# Side-chain swaps in a minibinder against phosphocarrier protein HPr

The target was the phosphocarrier protein HPr from Actinomycetes.

Target sequence: MVKETITIKAAEGLHARPAAEFVRIAATAGHAVLIAKSNGNKVRGDSILSLLSLGVKQGEKLTIEVTGPDEESLLQSLITVVSGSNNR

Starting binder sequence: SPEVQALIDRIVEILARRVARIKARRAAGEPDPREIRRVLRAGRRFRRLLGAGKMNESAARGILRILAQ

Predicted structure:
């Protein structure tokens, strides 16, 4: 199990396109992804409804936990999506 | 494909609005079980198809149909 806490810096927060990409990666077979906002309870990161219910906005902290055979690589991919990278 | 991506974006936008409405109704003590069921079904299907790499145009339109009821 690996985990990391990041601050959301994108002005629009975790909007439709990054949210869909996050769920796609988090749904990778053999992995369990949990997410939490600030001091909130952990929810499933592969659930689009849970992700949208968190309502993560600019300046808020998101904790991502990954357990699985490729947990480190998967965590880095999820961090990239959430960080609002301009890698497009 | 750009067409499928646009449908995915549309699904997520609709889901976000419905989640907000469900939360508001729950807070008001007036939940709508039919809306909750439709949203839960659409969300589970979205995750399953997206995670399996099977989200094509037909699949995405099927999810939109669930949400249009």
């Amino acid at each position: 199990m690996v985990k990391e806490t990041i601050t959301i810096k994108a002005a629009e927060g975790l909007h439709a396109r990054p949210a869909a990409e996050f769920v796609r990666i988090a749904a990778t077979a053999g992995h369990a992804v949990l997410i939490a906002k600030s001091n909130g309870n952990k929810v499933r990161g592969d659930s689009i409804l849970s992700l949208l219910s968190l309502g993560v906005k600019q300046g808020e902290k998101l904790t991502i936990e990954v357990t699985g055979p490729d947990e480190e690589s998967l965590l880095q991919s999820l961090i990239t999506v959430v960080s609002g990278s301009n890698n497009r | 494909s750009p067409e499928v991506q646009a449908l995915i974006d549309r699904i997520v936008e609709i889901l976000a609005r419905r989640v907000a409405r469900i939360k508001a109704r729950r807070a008001a003590g007036e939940p709508d079980p039919r809306e909750i069921r439709r949203v839960l079904r659409a969300g589970r299907r979205f995750r399953r198809l997206l995670g399996a790499g099977k989200m094509n145009e037909s699949a995405a339109r099927g999810i939109l149909r669930i949400l249009a009821q």

All structures and effects on binding described here were predicted by computer, and none was measured.

## Mutant 1: L15→Q and K23→N

Swapping L15→Q and K23→N in the binder's first helix was strongly disfavored by the calculation. L15 had rested against target I48 and L49, while K23 had hydrogen-bonded to the backbone of target S53. The mutant could not be placed reliably, so its contacts were unknown. A polar glutamine probably suited the hydrophobic patch poorly, and asparagine may have been too short to reach the backbone. The starting design remained the current lead.

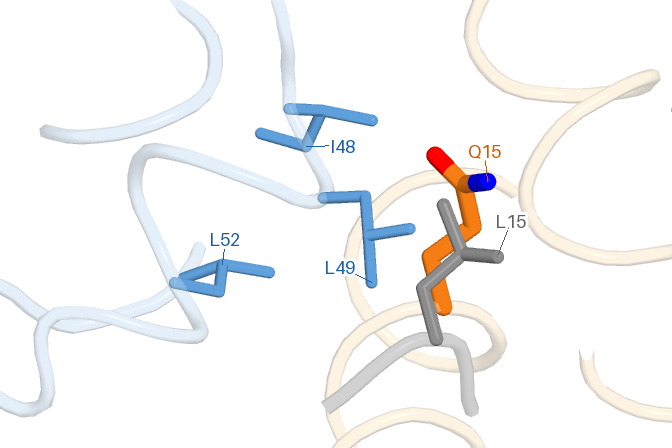
The L15→Q swap beside target I48, L49 and L52, with the old side chain in gray, the new one in orange and target residues in blue. Each close-up shows one of several predicted models, with close polar atoms joined by dashes; the description keeps to bonds found in a majority of the models.

## Mutant 2: V19→S and V39→K

With V19→S in helix 1 and V39→K in helix 2, the modelled interaction got much weaker. Binder V19 had touched target S53, and V39 had leaned on target L49. No trustworthy arrangement emerged for the mutant. Both swaps replaced a nonpolar side chain at the interface, and a charge beside L49 may have been costly, but their effects could not be separated.

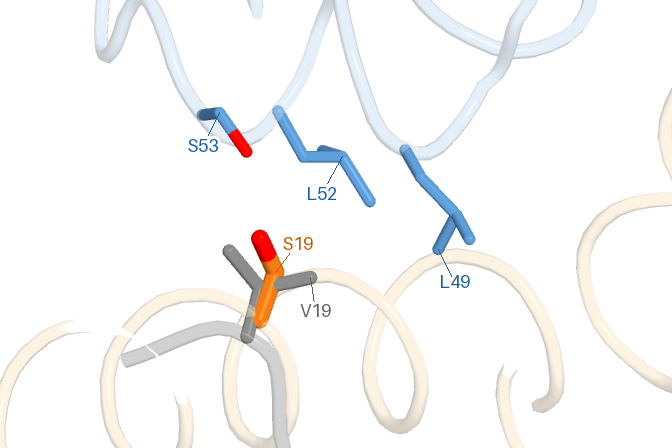
The V19→S swap, overlaid on the current lead's pose, with target L49, L52 and S53.

## Mutant 3: Q5→D and L40→W

The pair Q5→D and L40→W was predicted to be deleterious. Binder Q5, early in helix 1, had lain against target R17, whereas the shorter aspartate hardly reached it despite its complementary charge. In helix 2, tryptophan only grazed target L49, as leucine had. Lost packing on R17 was a plausible cause, although a cost from the bulky tryptophan could not be excluded.

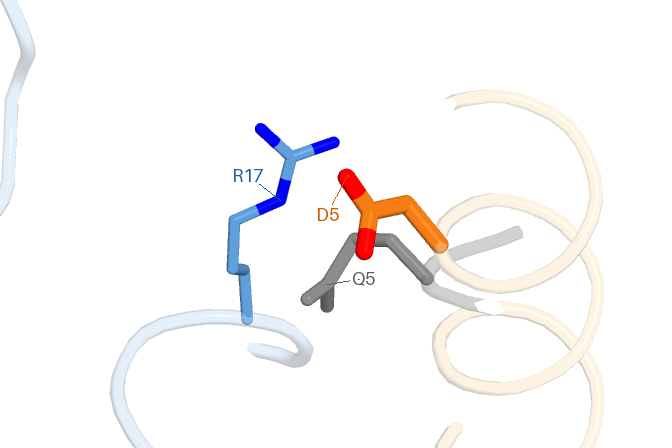
The Q5→D swap next to target R17.

## Mutant 4: F46→M and R47→K

Two helix 2 swaps, F46→M and R47→K, were together predicted to be neutral and were not kept. Binder F46 had contacted target A20 and I48, and methionine retained only I48. Lysine behaved like arginine, forming a salt bridge with target D46 while sitting near the like charge of target R44. The aromatic ring therefore seemed dispensable when another nonpolar side chain covered I48.

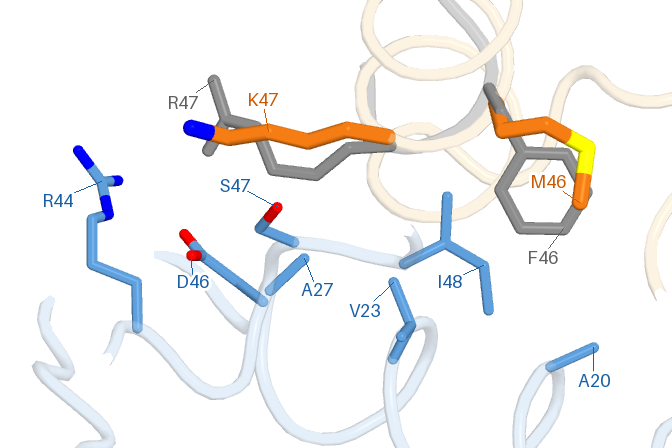
The R47→K and F46→M swaps among target A20, V23, A27, R44, D46, S47 and I48.

## Mutant 5: L40→R and R47→H

Combining L40→R with R47→H left the modelled interaction about the same, and the current lead stood. Binder R40, like the leucine before it, made only glancing contact with target L49. H47 gave up the salt bridge to target D46 but still lay against that residue and hydrogen-bonded to its backbone. The close like-charge pairing with target R44 also disappeared, so gains and losses may have cancelled.

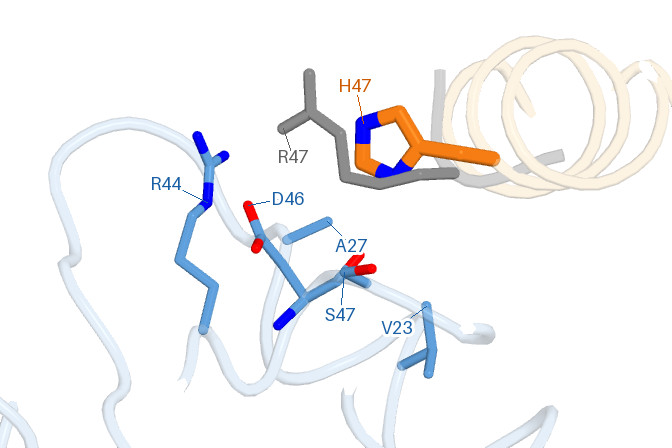
The R47→H swap with target V23, A27, R44, D46 and S47.

## Mutant 6: V12→F and K23→L

The helix 1 swaps V12→F and K23→L were predicted to be highly deleterious. Binder V12 had nestled among target A16, I48 and L52, where a phenyl ring may not have fitted. A leucine side chain also could not replace the hydrogen bond from binder K23 to target S53. Both explanations remained inferences, because the mutant had no dependable docked structure.

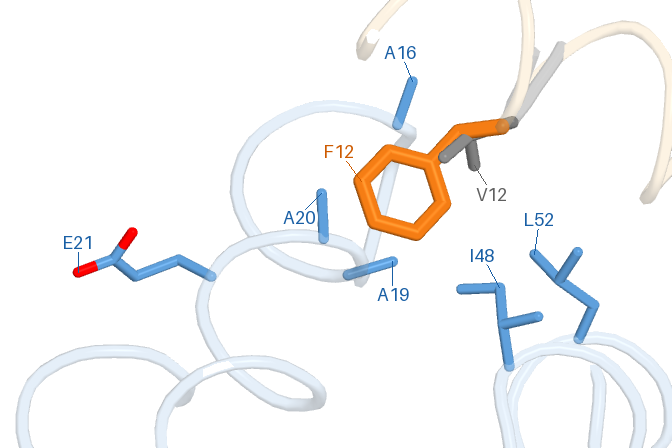
The V12→F swap, overlaid on the current lead's pose, with target A16, A19, A20, E21, I48 and L52.

## Mutant 7: K23→S and L50→Y

Pairing K23→S with L50→Y made the modelled interaction weaker. The short serine lost the hydrogen bond to target S53 and found no lasting partner. In helix 2, tyrosine kept the contact that L50 had made with target R24 and added target A20. The wider contact either failed to repay the lost bond or carried a cost of its own.

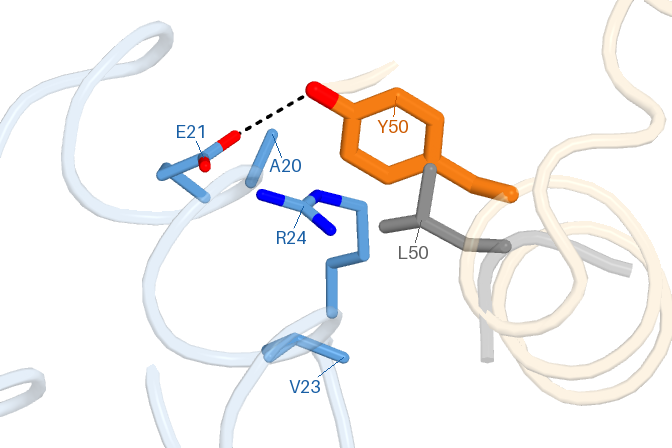
The L50→Y swap beside target A20, E21, V23 and R24.

## Mutant 8: L15→V and L50→E

The mutant carrying L15→V and L50→E was heavily disfavored by the calculation, which could not settle on a placement for it. Valine was still hydrophobic, but perhaps too short to cover target I48 and L49 as binder L15 had, and it generally suits helices less well. Glutamate might have paired with target R24, the neighbor of binder L50, yet any such attraction did not rescue the pair.

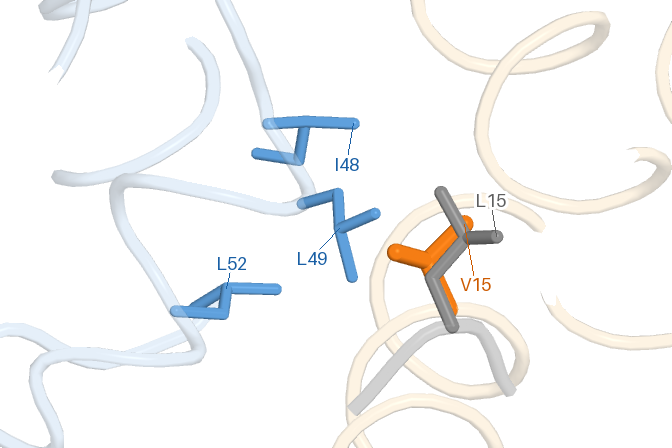
The L15→V swap facing target I48, L49 and L52.

## Mutant 9: E30→Q and L40→R

Together, E30→Q and L40→R were predicted to be beneficial, and this mutant became the current lead. Binder position 30 lay in a loop and had no stable target contact before or after. R40 now settled against target L49, which leucine had only brushed; arginine's long aliphatic stem can provide such packing. However, the same swap had added no packing in mutant 5, and E30→Q also removed a negative charge, so the contacts explained the gain only in part.

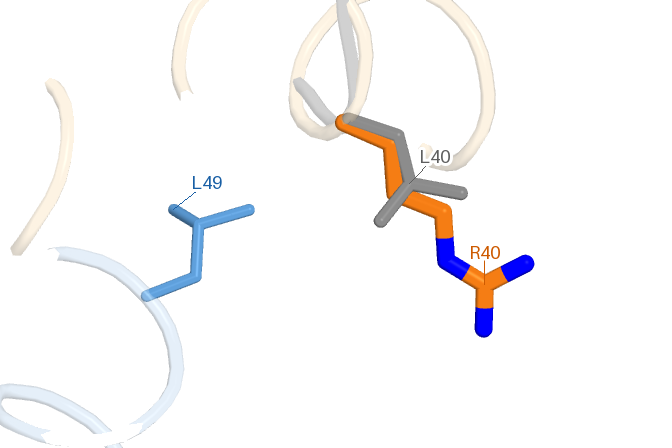
The L40→R swap next to target L49.

## Mutant 10: F46→L and R47→D

Adding F46→L and R47→D made the modelled interaction much stronger, and both swaps joined Q30 and R40 in the current lead. Leucine preserved phenylalanine's contact with target I48. Binder R47 had touched target A27 and formed a salt bridge with target D46, close to the positive R44. D47 instead lay against target S47 and hydrogen-bonded to the backbone of target I48. Elsewhere, binder D9 gained packing on target R17 and binder L50 on target V23, while L15 lost its contact with target I48.

Target I48 sat at the start of a helix, where exposed backbone NH groups often welcome a short carboxylate. That seemed a likelier explanation than relief of repulsion alone, since histidine had also removed the like-charge pairing without a net gain. Still, aspartate's contribution could not be separated from leucine's.

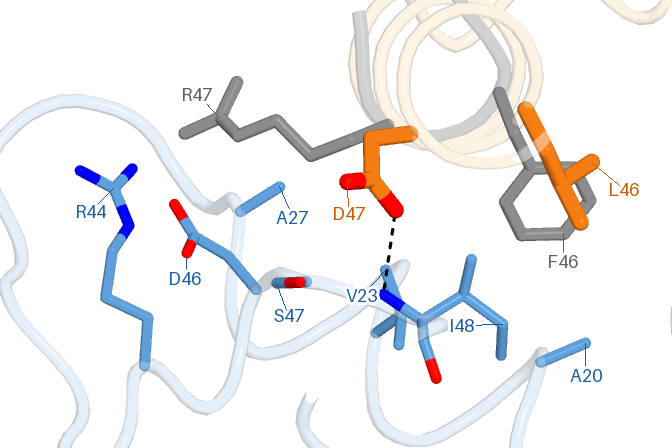
The R47→D and F46→L swaps among target A20, V23, A27, R44, D46, S47 and I48.

## Mutant 11: V39→M and D47→G

The next pair, V39→M and D47→G, was predicted to be severely deleterious. Methionine stayed against target L49, as valine had. Glycine lost both the contact with target S47 and the bond to the I48 backbone, and merely skimmed target V23. Binder L50 also lost V23, although L15 regained target I48. This fitted an important role for aspartate, but glycine's tendency to loosen helices or methionine's extra bulk could also have mattered.

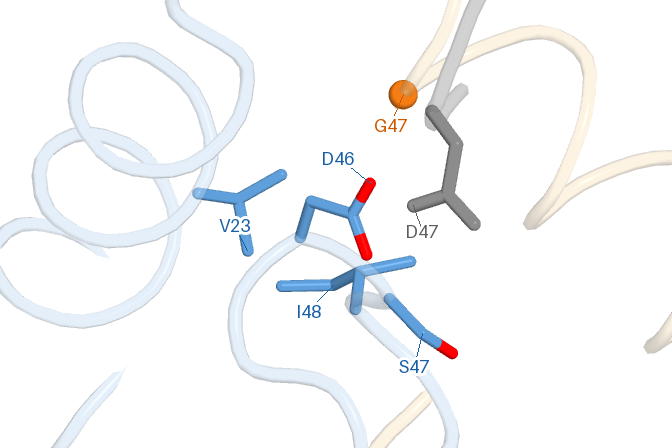
The D47→G swap with target V23, D46, S47 and I48.

## Mutant 12: L15→F and L50→Q

After L15→F and L50→Q, the modelled interaction became far weaker. Binder F15 reached target I48, L49 and L52, where leucine had touched only L49, and binder R40 and D47 gained packing on target L49 and I48, respectively. Against that, binder A16 lost target L52, and Q50 kept only target R24 of leucine's partners A20, V23 and R24. The ring may have crowded its neighbors, or the lost nonpolar cover at position 50 may have outweighed the new contacts.

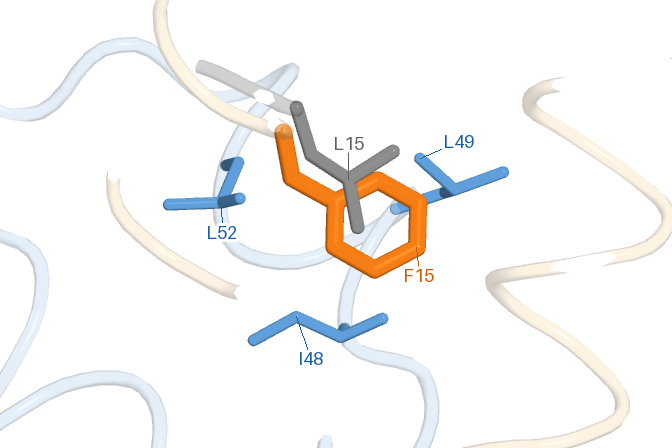
The L15→F swap facing target I48, L49 and L52.

## Mutant 13: D9→N and L46→Y

Introducing D9→N and L46→Y was disfavored by the calculation. Binder D9, in helix 1, had packed against target R17 and formed a salt bridge with it, whereas the similarly sized but uncharged asparagine scarcely met it. Tyrosine kept leucine's contact with target I48, which binder L15 also regained. The missing charge pair was the most visible loss, although tyrosine may have shared the blame.

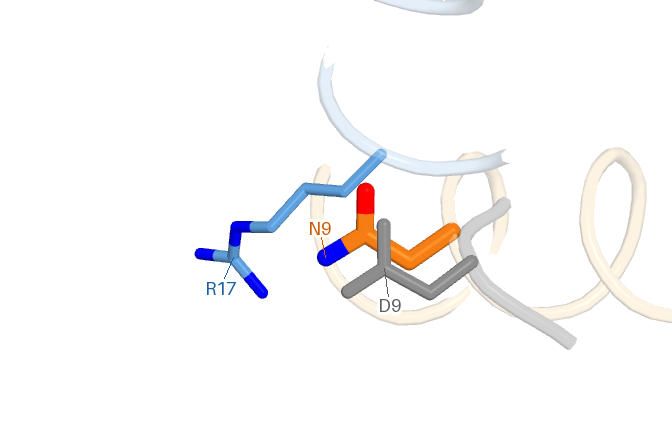
The D9→N swap next to target R17.

## Mutant 14: L15→W and D47→H

The combination of L15→W and D47→H was predicted to be strongly deleterious and yielded no reliable complex. Tryptophan may have been too large for the place of binder L15 against target L49. Histidine, tolerated earlier in place of arginine, probably could not reproduce aspartate's fit against target S47 and the I48 backbone.

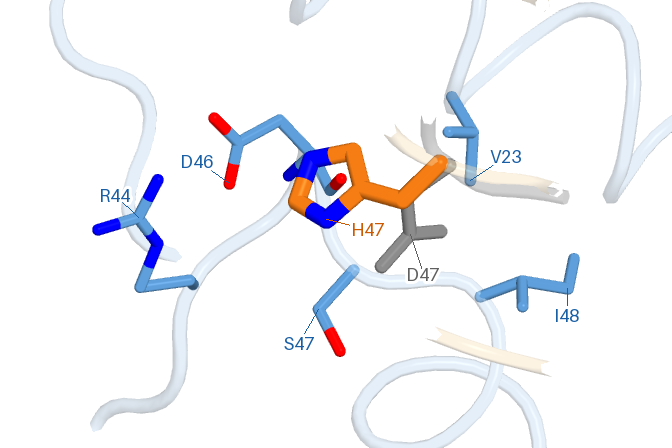
The D47→H swap, overlaid on the current lead's pose, with target V23, R44, D46, S47 and I48.

## Mutant 15: L46→A and L50→F

With L46→A and L50→F, the modelled interaction weakened. Alanine no longer reached target I48, although binder L15 picked up a contact there. Phenylalanine covered target A20, V23 and R24, just as L50 had. The contacts pointed to a gap at binder position 46, without proving the larger ring at 50 harmless.

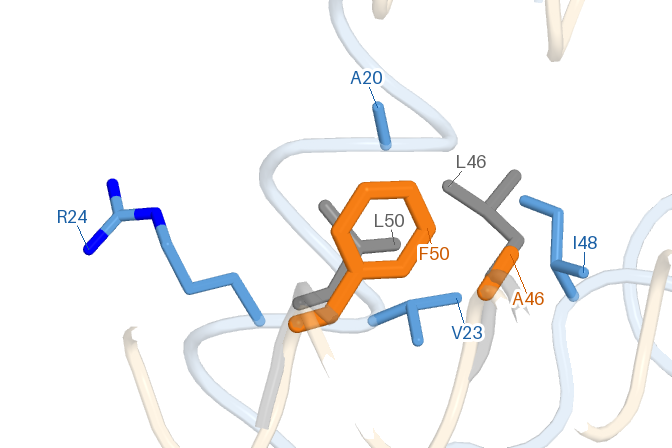
The L50→F and L46→A swaps with target A20, V23, R24 and I48.

## Mutant 16: K23→R and G43→A

The swaps K23→R and G43→A were predicted to be neutral, so the current lead was retained. Arginine preserved lysine's packing and backbone hydrogen bond at target S53. In helix 2, alanine rested on target L49, where glycine had only skirted I48 and L49. Binder D47 gained packing on target I48 while L15 lost target L49, suggesting that contact had simply been redistributed.

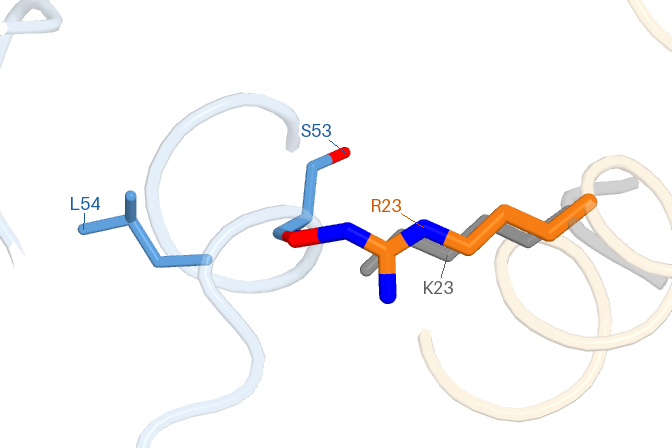
The K23→R swap beside target S53 and L54.

## The final design and what HPr asked of a binder

The best design was mutant 10, which carried E30→Q, L40→R, F46→L and R47→D. The calculation greatly favored it over the start and gave it a confident interface.

Final binder sequence: SPEVQALIDRIVEILARRVARIKARRAAGQPDPREIRRVRRAGRRLDRLLGAGKMNESAARGILRILAQ

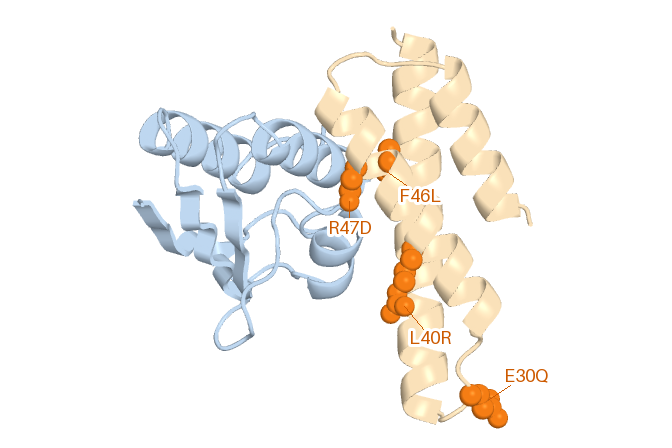
The whole final complex, with the target in pale blue, the binder in pale orange and side chains that differ from the start as orange spheres.

The predictions favored medium-sized aliphatic side chains at binder positions 12, 15, 39 and 46, which together with binder A16 covered target I48, L49 and L52. Binder L50 extended that cover to target A20, V23 and R24, and V19 met target S53. Around this core they favored well-placed polar groups: binder Q5 and an acidic D9 at target R17, a long donor such as lysine or arginine at 23 for the target S53 backbone, and aspartate at 47 for the target I48 backbone.

The predictions disfavored mutants that put polar residues in the core, large rings at binder positions 12 or 15, or very small residues at 46 or 47, as well as those that gave up the salt bridge at 9 or the hydrogen bond at 23. Because every mutant carried two swaps, each of these preferences was inferred from paired changes.